Nanobody design against a Pseudoalteromonas SpoVT-AbrB domain-containing protein

The chemical problem at this site is to cover hydrophobic side chains on the target's strands and a neighbouring helix while satisfying the polar groups among them. Burying a backbone amide or a glutamate without a partner can cost what the packing gains. The target is a SpoVT-AbrB domain-containing protein from Pseudoalteromonas, and the binder is a nanobody. All structures and outcomes here are model predictions, plausible but untested by experiment.

Target sequence: MFFKTTVWSSGKPNNITGAGFGIRIPKEIKENIFSEQWGHVLIKTNNHSFKVDITPGFWNKCNELRNPQIGLWLIENKLNHWKSGFPSEVGVEYLGSQDFKLTTI

Starting nanobody: EVQLVESGGGLVQPGGSLRLSCAASGGTFSNSSMGWFRQAPGKEREFVAAITLLEGRTAYADSVKGRFTISADNSKNTAYLQMNSLKPEDTAVYYCAKFSYESGADWGQGTLVTVSS

In silico complex, binder last:
């Protein structure tokens, strides 16, 4: 199942390590796909597979999956920079269970 | 704007079968999926199954794996959910949805499935 996300970054992200990056999950996807019983999701790329922890902040405040491995993928694909107000976009495929694949649009 | 029309809901005994259909009024096939969600009384809407329209990749909720099969016929712009070995806990309103990178989500109005002896 395909959906689009936007890139999130902290105030001072690390453009070498990928720390301080994530993706914003659309509220509709969070409400209809994600479970509060999940402690993590499995994120897949063409080259890697890695776990991303789901924090209480994901449910209570912001719909963001944050992980340095997401940041490294963004850097590799030149998605770690954008014009203010126009964040980079990431395609996502839900694969079932707790598994999601990142794609460039 | 994509309109979705669901059909095939009804009353069925435990162990029975139903086939749901969802006809879409346009939209694209690239970077697009169709799927089914369900909402039982007093519960949140939950994912059931989805299929990518060009690639034919499927995903299923654990609770329906091996019992439900999703398919699509792009020539008819229609998705199908074959529901076998139905259980009382499958009782819900079933919603069709279409997802794409470009237009986000479109939803059907829902069709009631009741599994009762």
């Amino acid at each position: 199942m395909f959906f689009k996300t936007t890139v999130w970054s902290s105030g001072k992200p690390n453009n070498i390590t990928g720390a301080g990056f994530g993706i914003r999950i659309p509220k509709e996807i969070k409400e209809n796909i994600f479970s509060e019983q999940w402690g993590h999701v499995l994120i897949k790329t063409n080259n890697h597979s890695f776990k991303v922890d789901i924090t209480p902040g994901f449910w209570n405040k912001c719909n963001e999956l944050r992980n340095p491995q997401i940041g490294l993928w963004l850097i590799e694909n030149k998605l770690n920079h954008w014009k203010s107000g126009f964040p980079s976009e990431v395609g996502v495929e839900y694969l079932g269970s707790q598994d999601f694949k990142l794609t460039t649009i | 704007e994509v309109q979705l029309v669901e059909s095939g809901g009804g009353l069925v005994q435990p162990g029975g079968s139903l086939r749901l259909s969802c006809a879409a009024s346009g939209g694209t096939f690239s970077n697009s999926s169709m799927g089914w969600f369900r909402q039982a009384p007093g519960k949140e809407r939950e994912f059931v199954a989805a299929i990518t329209l060009l690639e034919g990749r499927t995903a299923y909720a654990d609770s329906v794996k091996g019992r439900f099969t999703i398919s699509a016929d792009n020539s008819k712009n229609t998705a199908y959910l074959q529901m076998n070995s139905l259980k009382p806990e499958d009782t819900a309103v079933y919603y069709c949805a279409k997802f794409s990178y470009e237009s986000g989500a479109d939803w059907g109005q829902g069709t009631l499935v009741t599994v009762s002896s």

Numbering runs sequentially along each chain, without an antibody scheme, and every swap is in the binder. Initially, the three binding loops (CDR1 to CDR3) gather around target Met1 and Phe2, while the framework meets the helix at target Glu28, Asn32 and Ile33. This nanobody is the first working design.

1. If serine 33 to leucine, glutamate 55 to alanine and tyrosine 101 to leucine are introduced, binding is predicted to weaken sharply. No reliable pose emerges. Ser33 in CDR1 hydrogen-bonds to the backbone of target Phe2, and Tyr101 in CDR3 to target Thr103. Leucine side chains can make neither bond, which may contribute.

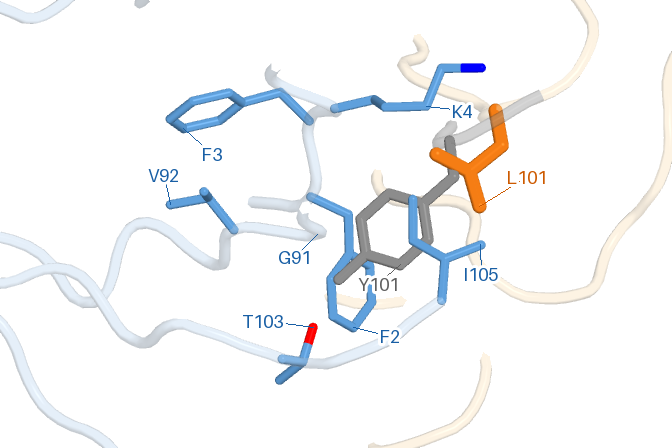
Tyrosine 101 to leucine, overlaid on the earlier pose near target Phe2, Phe3 and Thr103, with the old side chain gray, the new one orange and target residues blue. Each close-up shows one of several predicted models, with close polar atoms joined by dashes; the text counts only contacts that most of the models share.

2. Changing glutamate 55 to serine, tyrosine 101 to isoleucine and serine 103 to alanine is expected to raise affinity. Ile101 gives up most of tyrosine's contacts but keeps target Phe2 and pairs backbone to backbone with target Lys4. Ala103 gains nonpolar contact with target Pro26 and Ile29. Ser55 leaves target Phe2 and binder Trp107 leaves target Glu28, but binder Thr52 now hydrogen-bonds to target Glu93 and the Met1 and Phe2 backbone. The new contacts apparently outweigh the losses, and this becomes the working design.

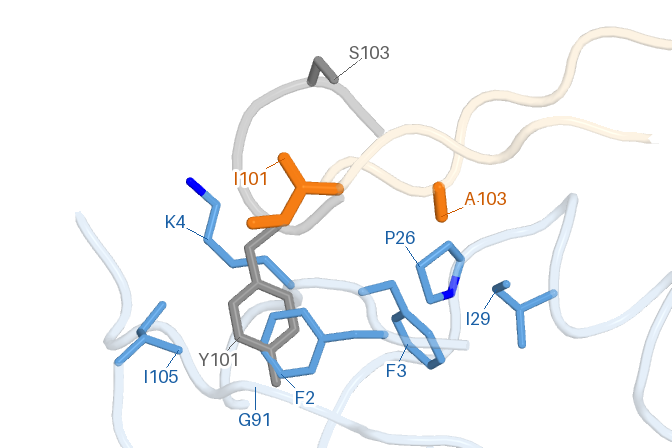
Tyrosine 101 to isoleucine and serine 103 to alanine beside target Phe2, Lys4, Pro26 and Ile29.

3. The model suggests that alanine 59 to serine, serine 100 to arginine and alanine 103 to valine greatly loosen binding. The complex cannot be placed with confidence. Ala59 in CDR2 rests against target Tyr94 and Leu95, where a hydroxyl may be unwelcome, though either CDR3 swap could be responsible.

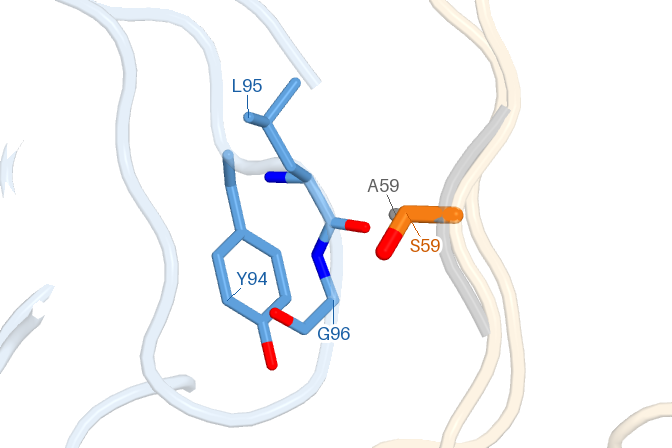
Alanine 59 to serine, overlaid on the earlier pose near target Tyr94 and Leu95.

4. The mutant with serine 33 to valine, threonine 52 to asparagine and phenylalanine 99 to tyrosine may well bind far less tightly than the working design. All three original residues engage target Met1. The binder now docks differently, with Val33 against target Ile16 and Thr17 and the other two making only glancing contacts. The original pose probably depends on this cluster.

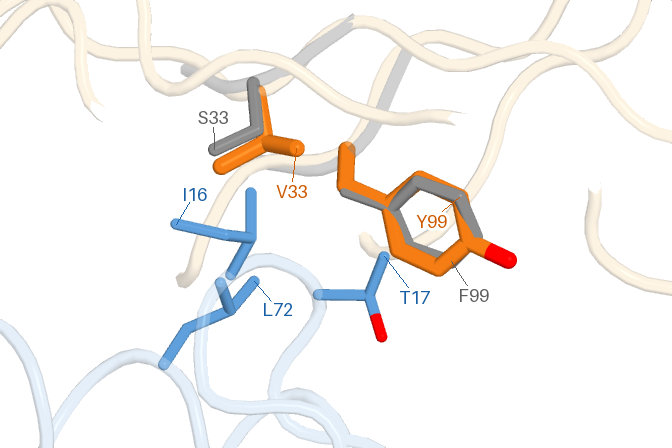
Serine 33 to valine and phenylalanine 99 to tyrosine, with the old binder overlaid on the new pose near target Ile16, Thr17 and Leu72.

5. Evaluated together, alanine 50 to leucine, serine 100 to asparagine and isoleucine 101 to phenylalanine hurt predicted binding. Leu50 in CDR2 adds target Tyr94, Phe101 spreads onto target Phe3, Lys4 and Ile105, and Asn100 makes no lasting contact. However, binder Ser33 and Thr52 both lose their bonds to the target Phe2 backbone, perhaps displaced by the added bulk.

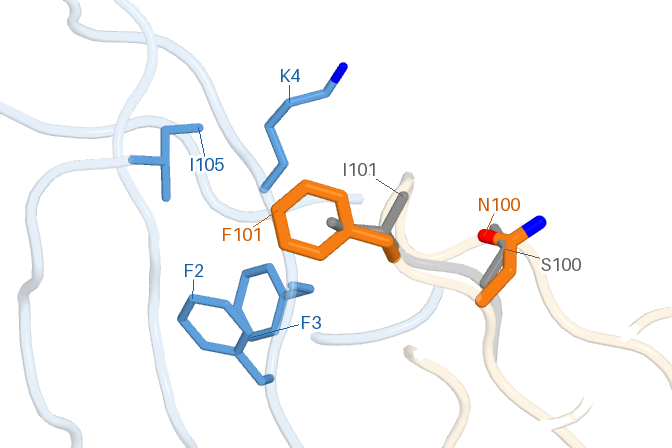
Isoleucine 101 to phenylalanine and serine 100 to asparagine near target Phe2, Phe3, Lys4 and Ile105.

6. Carrying leucine 53 to valine and leucine 54 to serine, the binder forms a stronger predicted interaction. Neither CDR2 position touches the target consistently, before or after, so the contacts offer no explanation. Both swaps join the working design.

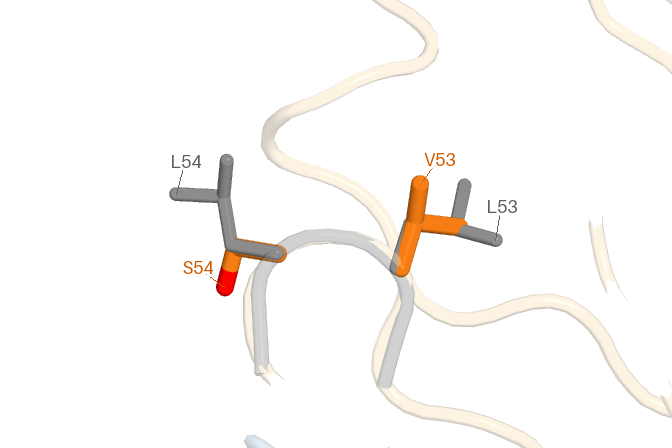
Leucine 53 to valine and leucine 54 to serine, with no target residue close enough to draw.

7. If asparagine 31 to threonine, isoleucine 101 to tyrosine and alanine 103 to serine are introduced, binding is expected to weaken greatly. No dependable pose remains. Asn31 in CDR1 has no contact to lose, while the other swaps revert the residues that meet target Phe2, Lys4, Pro26 and Ile29, making them the likelier cause.

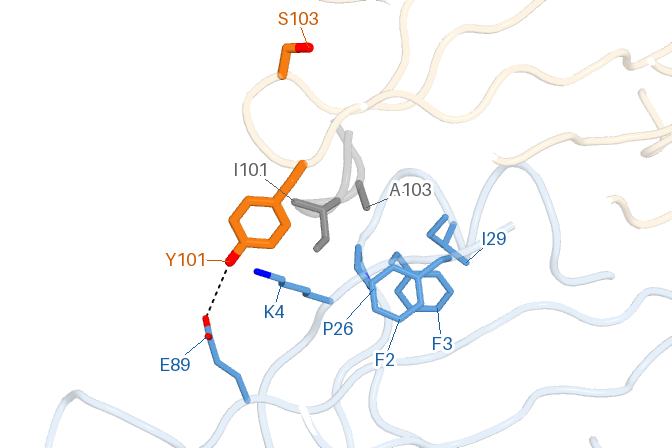
Isoleucine 101 to tyrosine and alanine 103 to serine near target Phe2, Lys4, Pro26 and Ile29.

8. Changing asparagine 31 to threonine, serine 100 to threonine and glycine 104 to lysine is expected to raise affinity. Thr100 only grazes target Phe2, as serine did, and the other two stay clear. Binder Ile101 gains packing against target Lys4, while binder Glu102 loses its salt bridge to that lysine. The benefit may be indirect, through CDR3's shape. This becomes the working design.

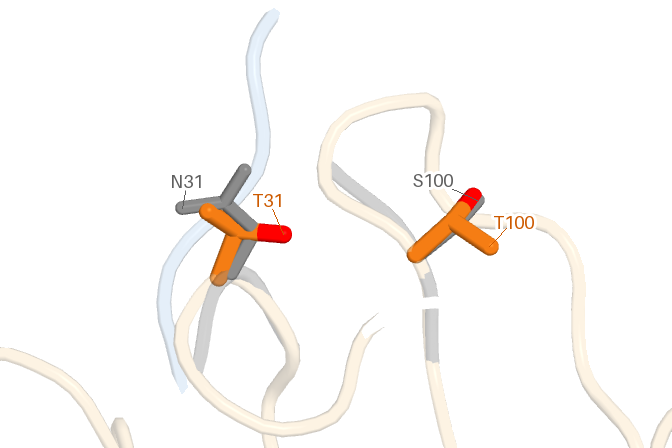
Serine 100 to threonine and asparagine 31 to threonine, with no target residue within drawing range.

9. The modelled complex suggests that alanine 103 to leucine and alanine 105 to valine loosen binding. Leu103 keeps alanine's contacts with target Phe3, Pro26 and Ile29 and joins Val105 against target Glu28. Binder Glu102 regains its salt bridge, but binder Phe99 loses target Ile29, possibly because the bulkier loop sits less snugly.

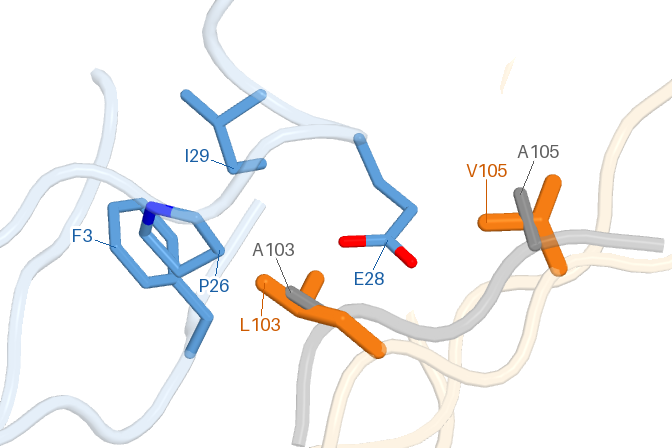
Alanine 103 to leucine and alanine 105 to valine beside target Phe3, Pro26, Glu28 and Ile29.

10. The mutant with serine 33 to methionine, phenylalanine 99 to isoleucine and isoleucine 101 to proline may well bind much less tightly. The model finds no convincing pose. Methionine lacks the hydroxyl for target Phe2, isoleucine lacks the ring covering target Met1 and Ile29, and proline's missing amide hydrogen could disrupt pairing with target Lys4.

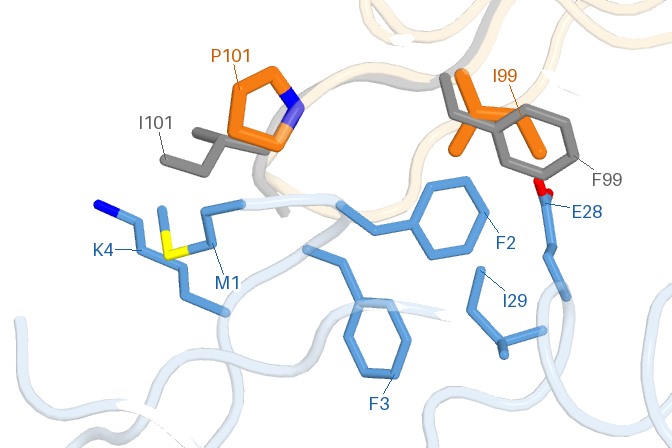
Isoleucine 101 to proline and phenylalanine 99 to isoleucine near target Met1, Phe2, Lys4 and Ile29.

11. Together, phenylalanine 99 to leucine, threonine 100 to glycine and isoleucine 101 to leucine hurt predicted binding. Both leucines keep the earlier contacts, and Leu99 adds target Phe3. Yet binder Thr52 loses its bond to the target Phe2 backbone, and binder Ala103 leaves target Ile29, suggesting a subtly poorer fit.

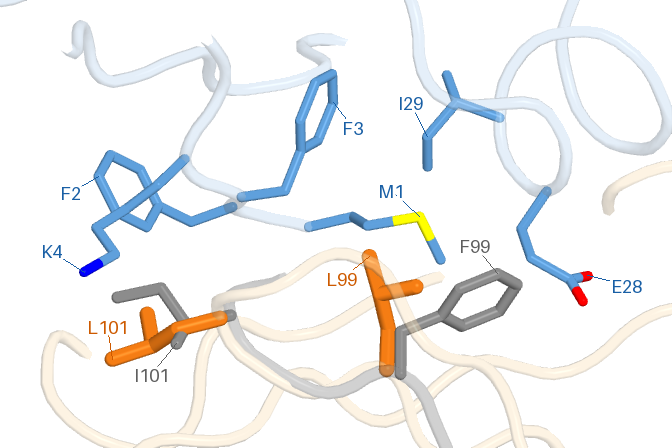
Phenylalanine 99 to leucine and isoleucine 101 to leucine beside target Met1, Phe2, Phe3 and Ile29.

12. Carrying serine 33 to aspartate, alanine 50 to isoleucine and alanine 103 to asparagine, the binder forms a far weaker predicted interaction. Its placement becomes uncertain. Charge and bulk arrive where small residues meet target Met1, and an amide where a methyl meets target Phe3, Pro26 and Ile29. Any could be costly.

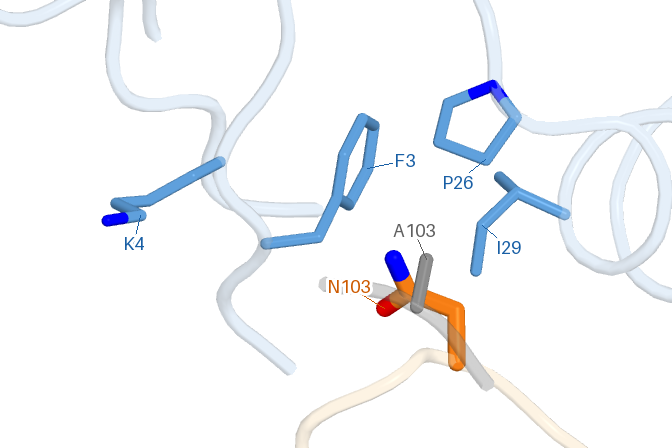
Alanine 103 to asparagine near target Phe3, Pro26 and Ile29.

13. If threonine 52 to leucine, phenylalanine 99 to tryptophan and alanine 105 to histidine are introduced, predicted binding weakens sharply. No pose is trustworthy. Leucine cannot replace threonine's hydrogen bonds to target Met1, Phe2 and Glu93, and the larger rings may crowd target Ile29 and Glu28.

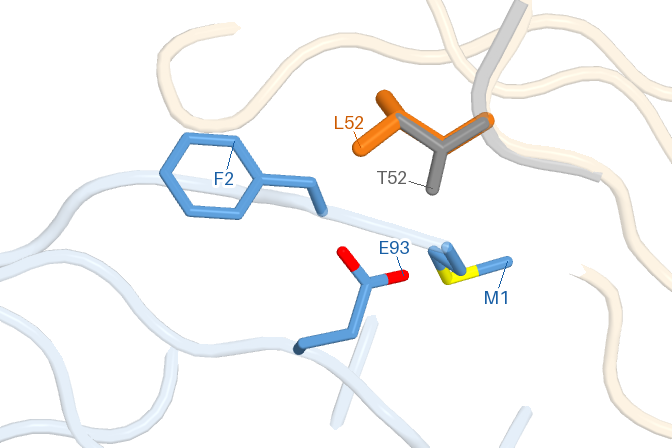
Threonine 52 to leucine, overlaid on the earlier pose near target Met1, Phe2 and Glu93.

14. Changing alanine 50 to glycine, glutamate 102 to aspartate and alanine 103 to leucine is expected to lower affinity greatly. Gly50 hardly reaches target Met1, the shorter Asp102 loses target Lys4, and binder Ala105 leaves target Glu28. Leu103 merely keeps alanine's partners, so the losses seem to go uncompensated.

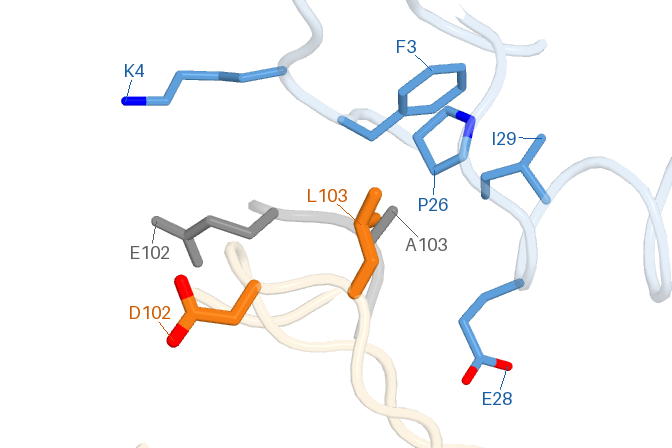
Alanine 103 to leucine and glutamate 102 to aspartate near target Phe3, Lys4, Pro26 and Ile29.

15. The model suggests that serine 33 to threonine, alanine 50 to glycine and arginine 57 to serine loosen binding. Thr33 preserves the hydroxyl bond to target Phe2, but Gly50 loses target Met1. Ser57 in CDR2 trades packing against target Glu93 for a hydrogen bond, while binder Thr52 loses its own. The losses at positions 50 and 52 may explain the decline.

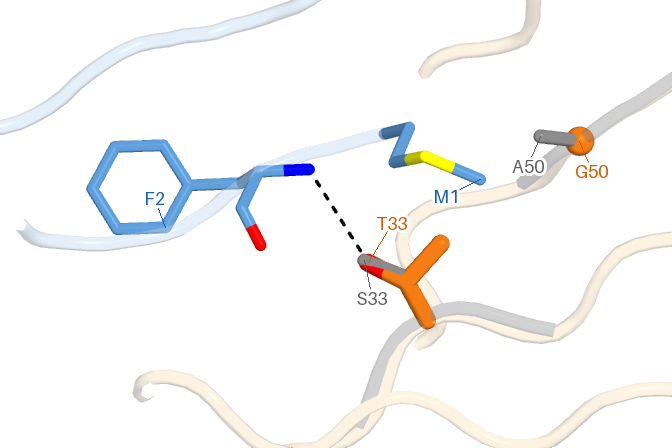
Serine 33 to threonine and alanine 50 to glycine beside target Met1 and Phe2.

16. The mutant with methionine 34 to isoleucine, threonine 100 to aspartate and alanine 103 to glycine may well bind about as tightly as the working design. Positions 34 and 100 contribute little contact either way. Gly103 only brushes alanine's partners and binder Ile101 stops packing against target Lys4, but a new bond from the binder Ala105 backbone to target Glu28 may compensate. The swaps are not kept.

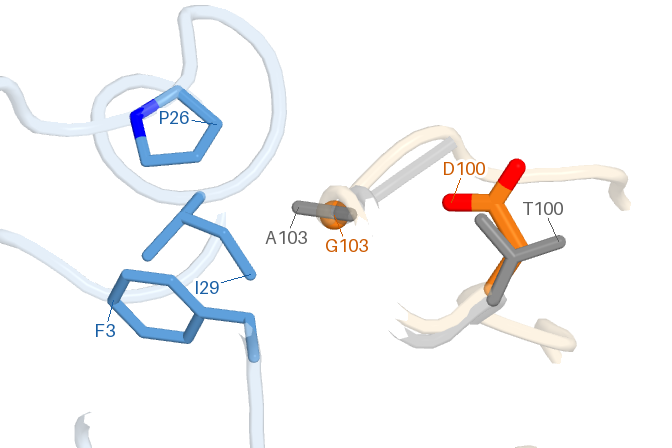
Alanine 103 to glycine and threonine 100 to aspartate near target Phe3, Pro26 and Ile29.

17. Together, serine 33 to valine, alanine 50 to phenylalanine and arginine 57 to tyrosine badly hurt predicted binding. The model settles on no pose. Valine removes the hydroxyl serving target Phe2, phenylalanine may crowd target Met1, and tyrosine removes a positive charge beside target Glu93.

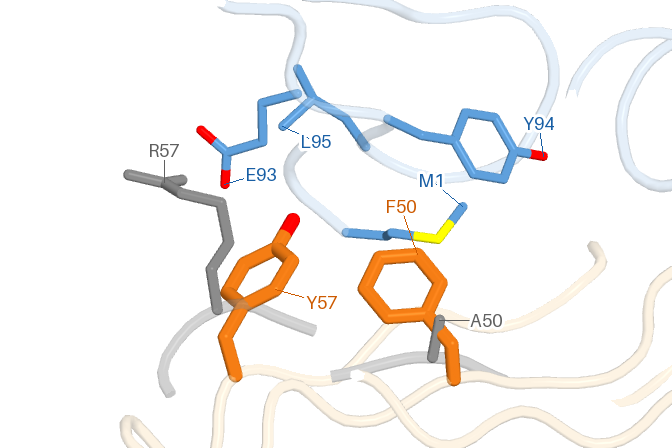
Arginine 57 to tyrosine and alanine 50 to phenylalanine near target Met1, Glu93, Tyr94 and Leu95.

18. Carrying alanine 59 to valine, isoleucine 101 to valine and alanine 105 to valine, the binder forms a predicted interaction that roughly matches the working design's. Each valine keeps its predecessor's contacts, including the backbone bond to target Lys4, though binder Thr52 stops packing against target Phe2. These modest size changes appear tolerated but are not kept.

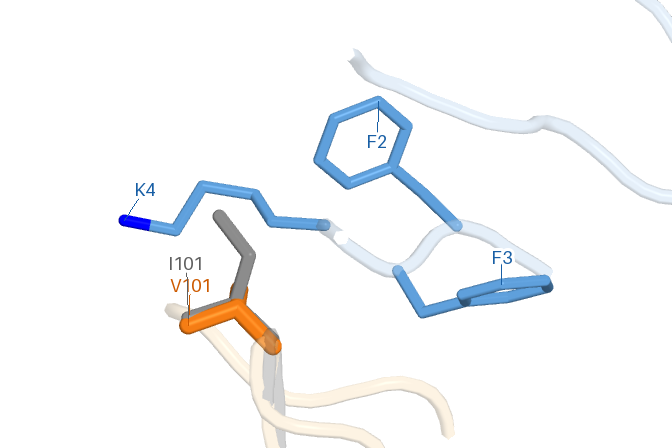
Isoleucine 101 to valine beside target Phe2, Phe3 and Lys4.

19. If phenylalanine 99 to threonine and isoleucine 101 to leucine are introduced, binding is predicted to weaken greatly. No credible pose results. Since Leu101 holds its contacts in mutant 11, suspicion falls on the small, polar Thr99, a poor cover for target Met1 and Ile29.

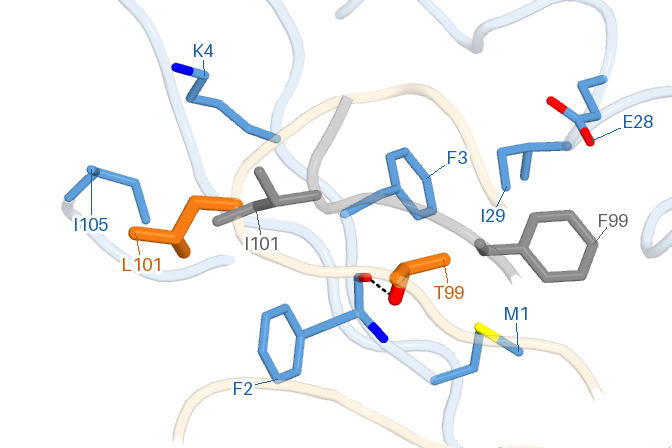
Isoleucine 101 to leucine and phenylalanine 99 to threonine near target Met1, Phe2, Lys4 and Ile29.

The best design is mutant 8, which also carries the swaps of mutants 2 and 6. Its interface is modelled with confidence, and it is predicted to bind far better than the starting nanobody.

Final nanobody: EVQLVESGGGLVQPGGSLRLSCAASGGTFSTSSMGWFRQAPGKEREFVAAITVSSGRTAYADSVKGRFTISADNSKNTAYLQMNSLKPEDTAVYYCAKFTIEAKADWGQGTLVTVSS

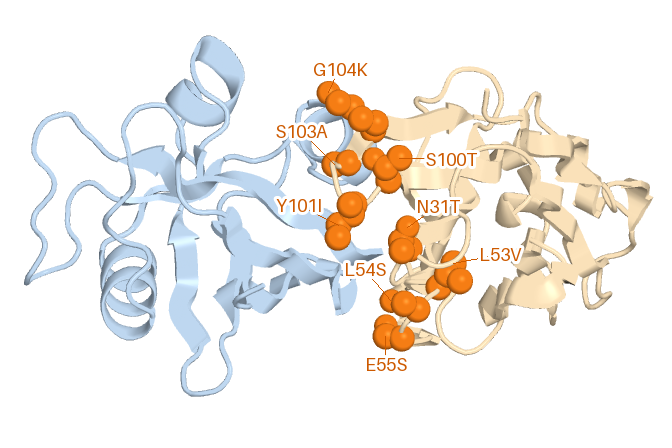
The final complex, with the target pale blue, the binder pale orange and side chains that differ from the start as orange spheres.

The predictions favor a close fit around the target's first residues, although grouped swaps make each positional preference an inference. The binder's core is Ser33 and Thr52, small hydroxyl residues that satisfy the target backbone, with Ala50 against target Met1 and Phe99 bridging target Met1 and Ile29. Every mutant altering one of these four fares worse.

In CDR3, the model favors isoleucine or valine at 101, covering target Phe2 while pairing with the Lys4 backbone, and a very small residue at 103 facing target Phe3, Pro26 and Ile29. Alanine or valine serves at 59 and 105. Binder Arg57 and Glu102 lie against target Glu93 and Lys4, while framework Phe37, Arg45, Phe47 and Trp107 hold the region around target Asn32 and Ile33. The predictions argue against removing the core hydroxyls, adding bulk at 50 or 103, and placing glycine at 50 or proline at 101. Extra contacts alone are a poor guide, and loop positions that scarcely meet the target remain worth varying.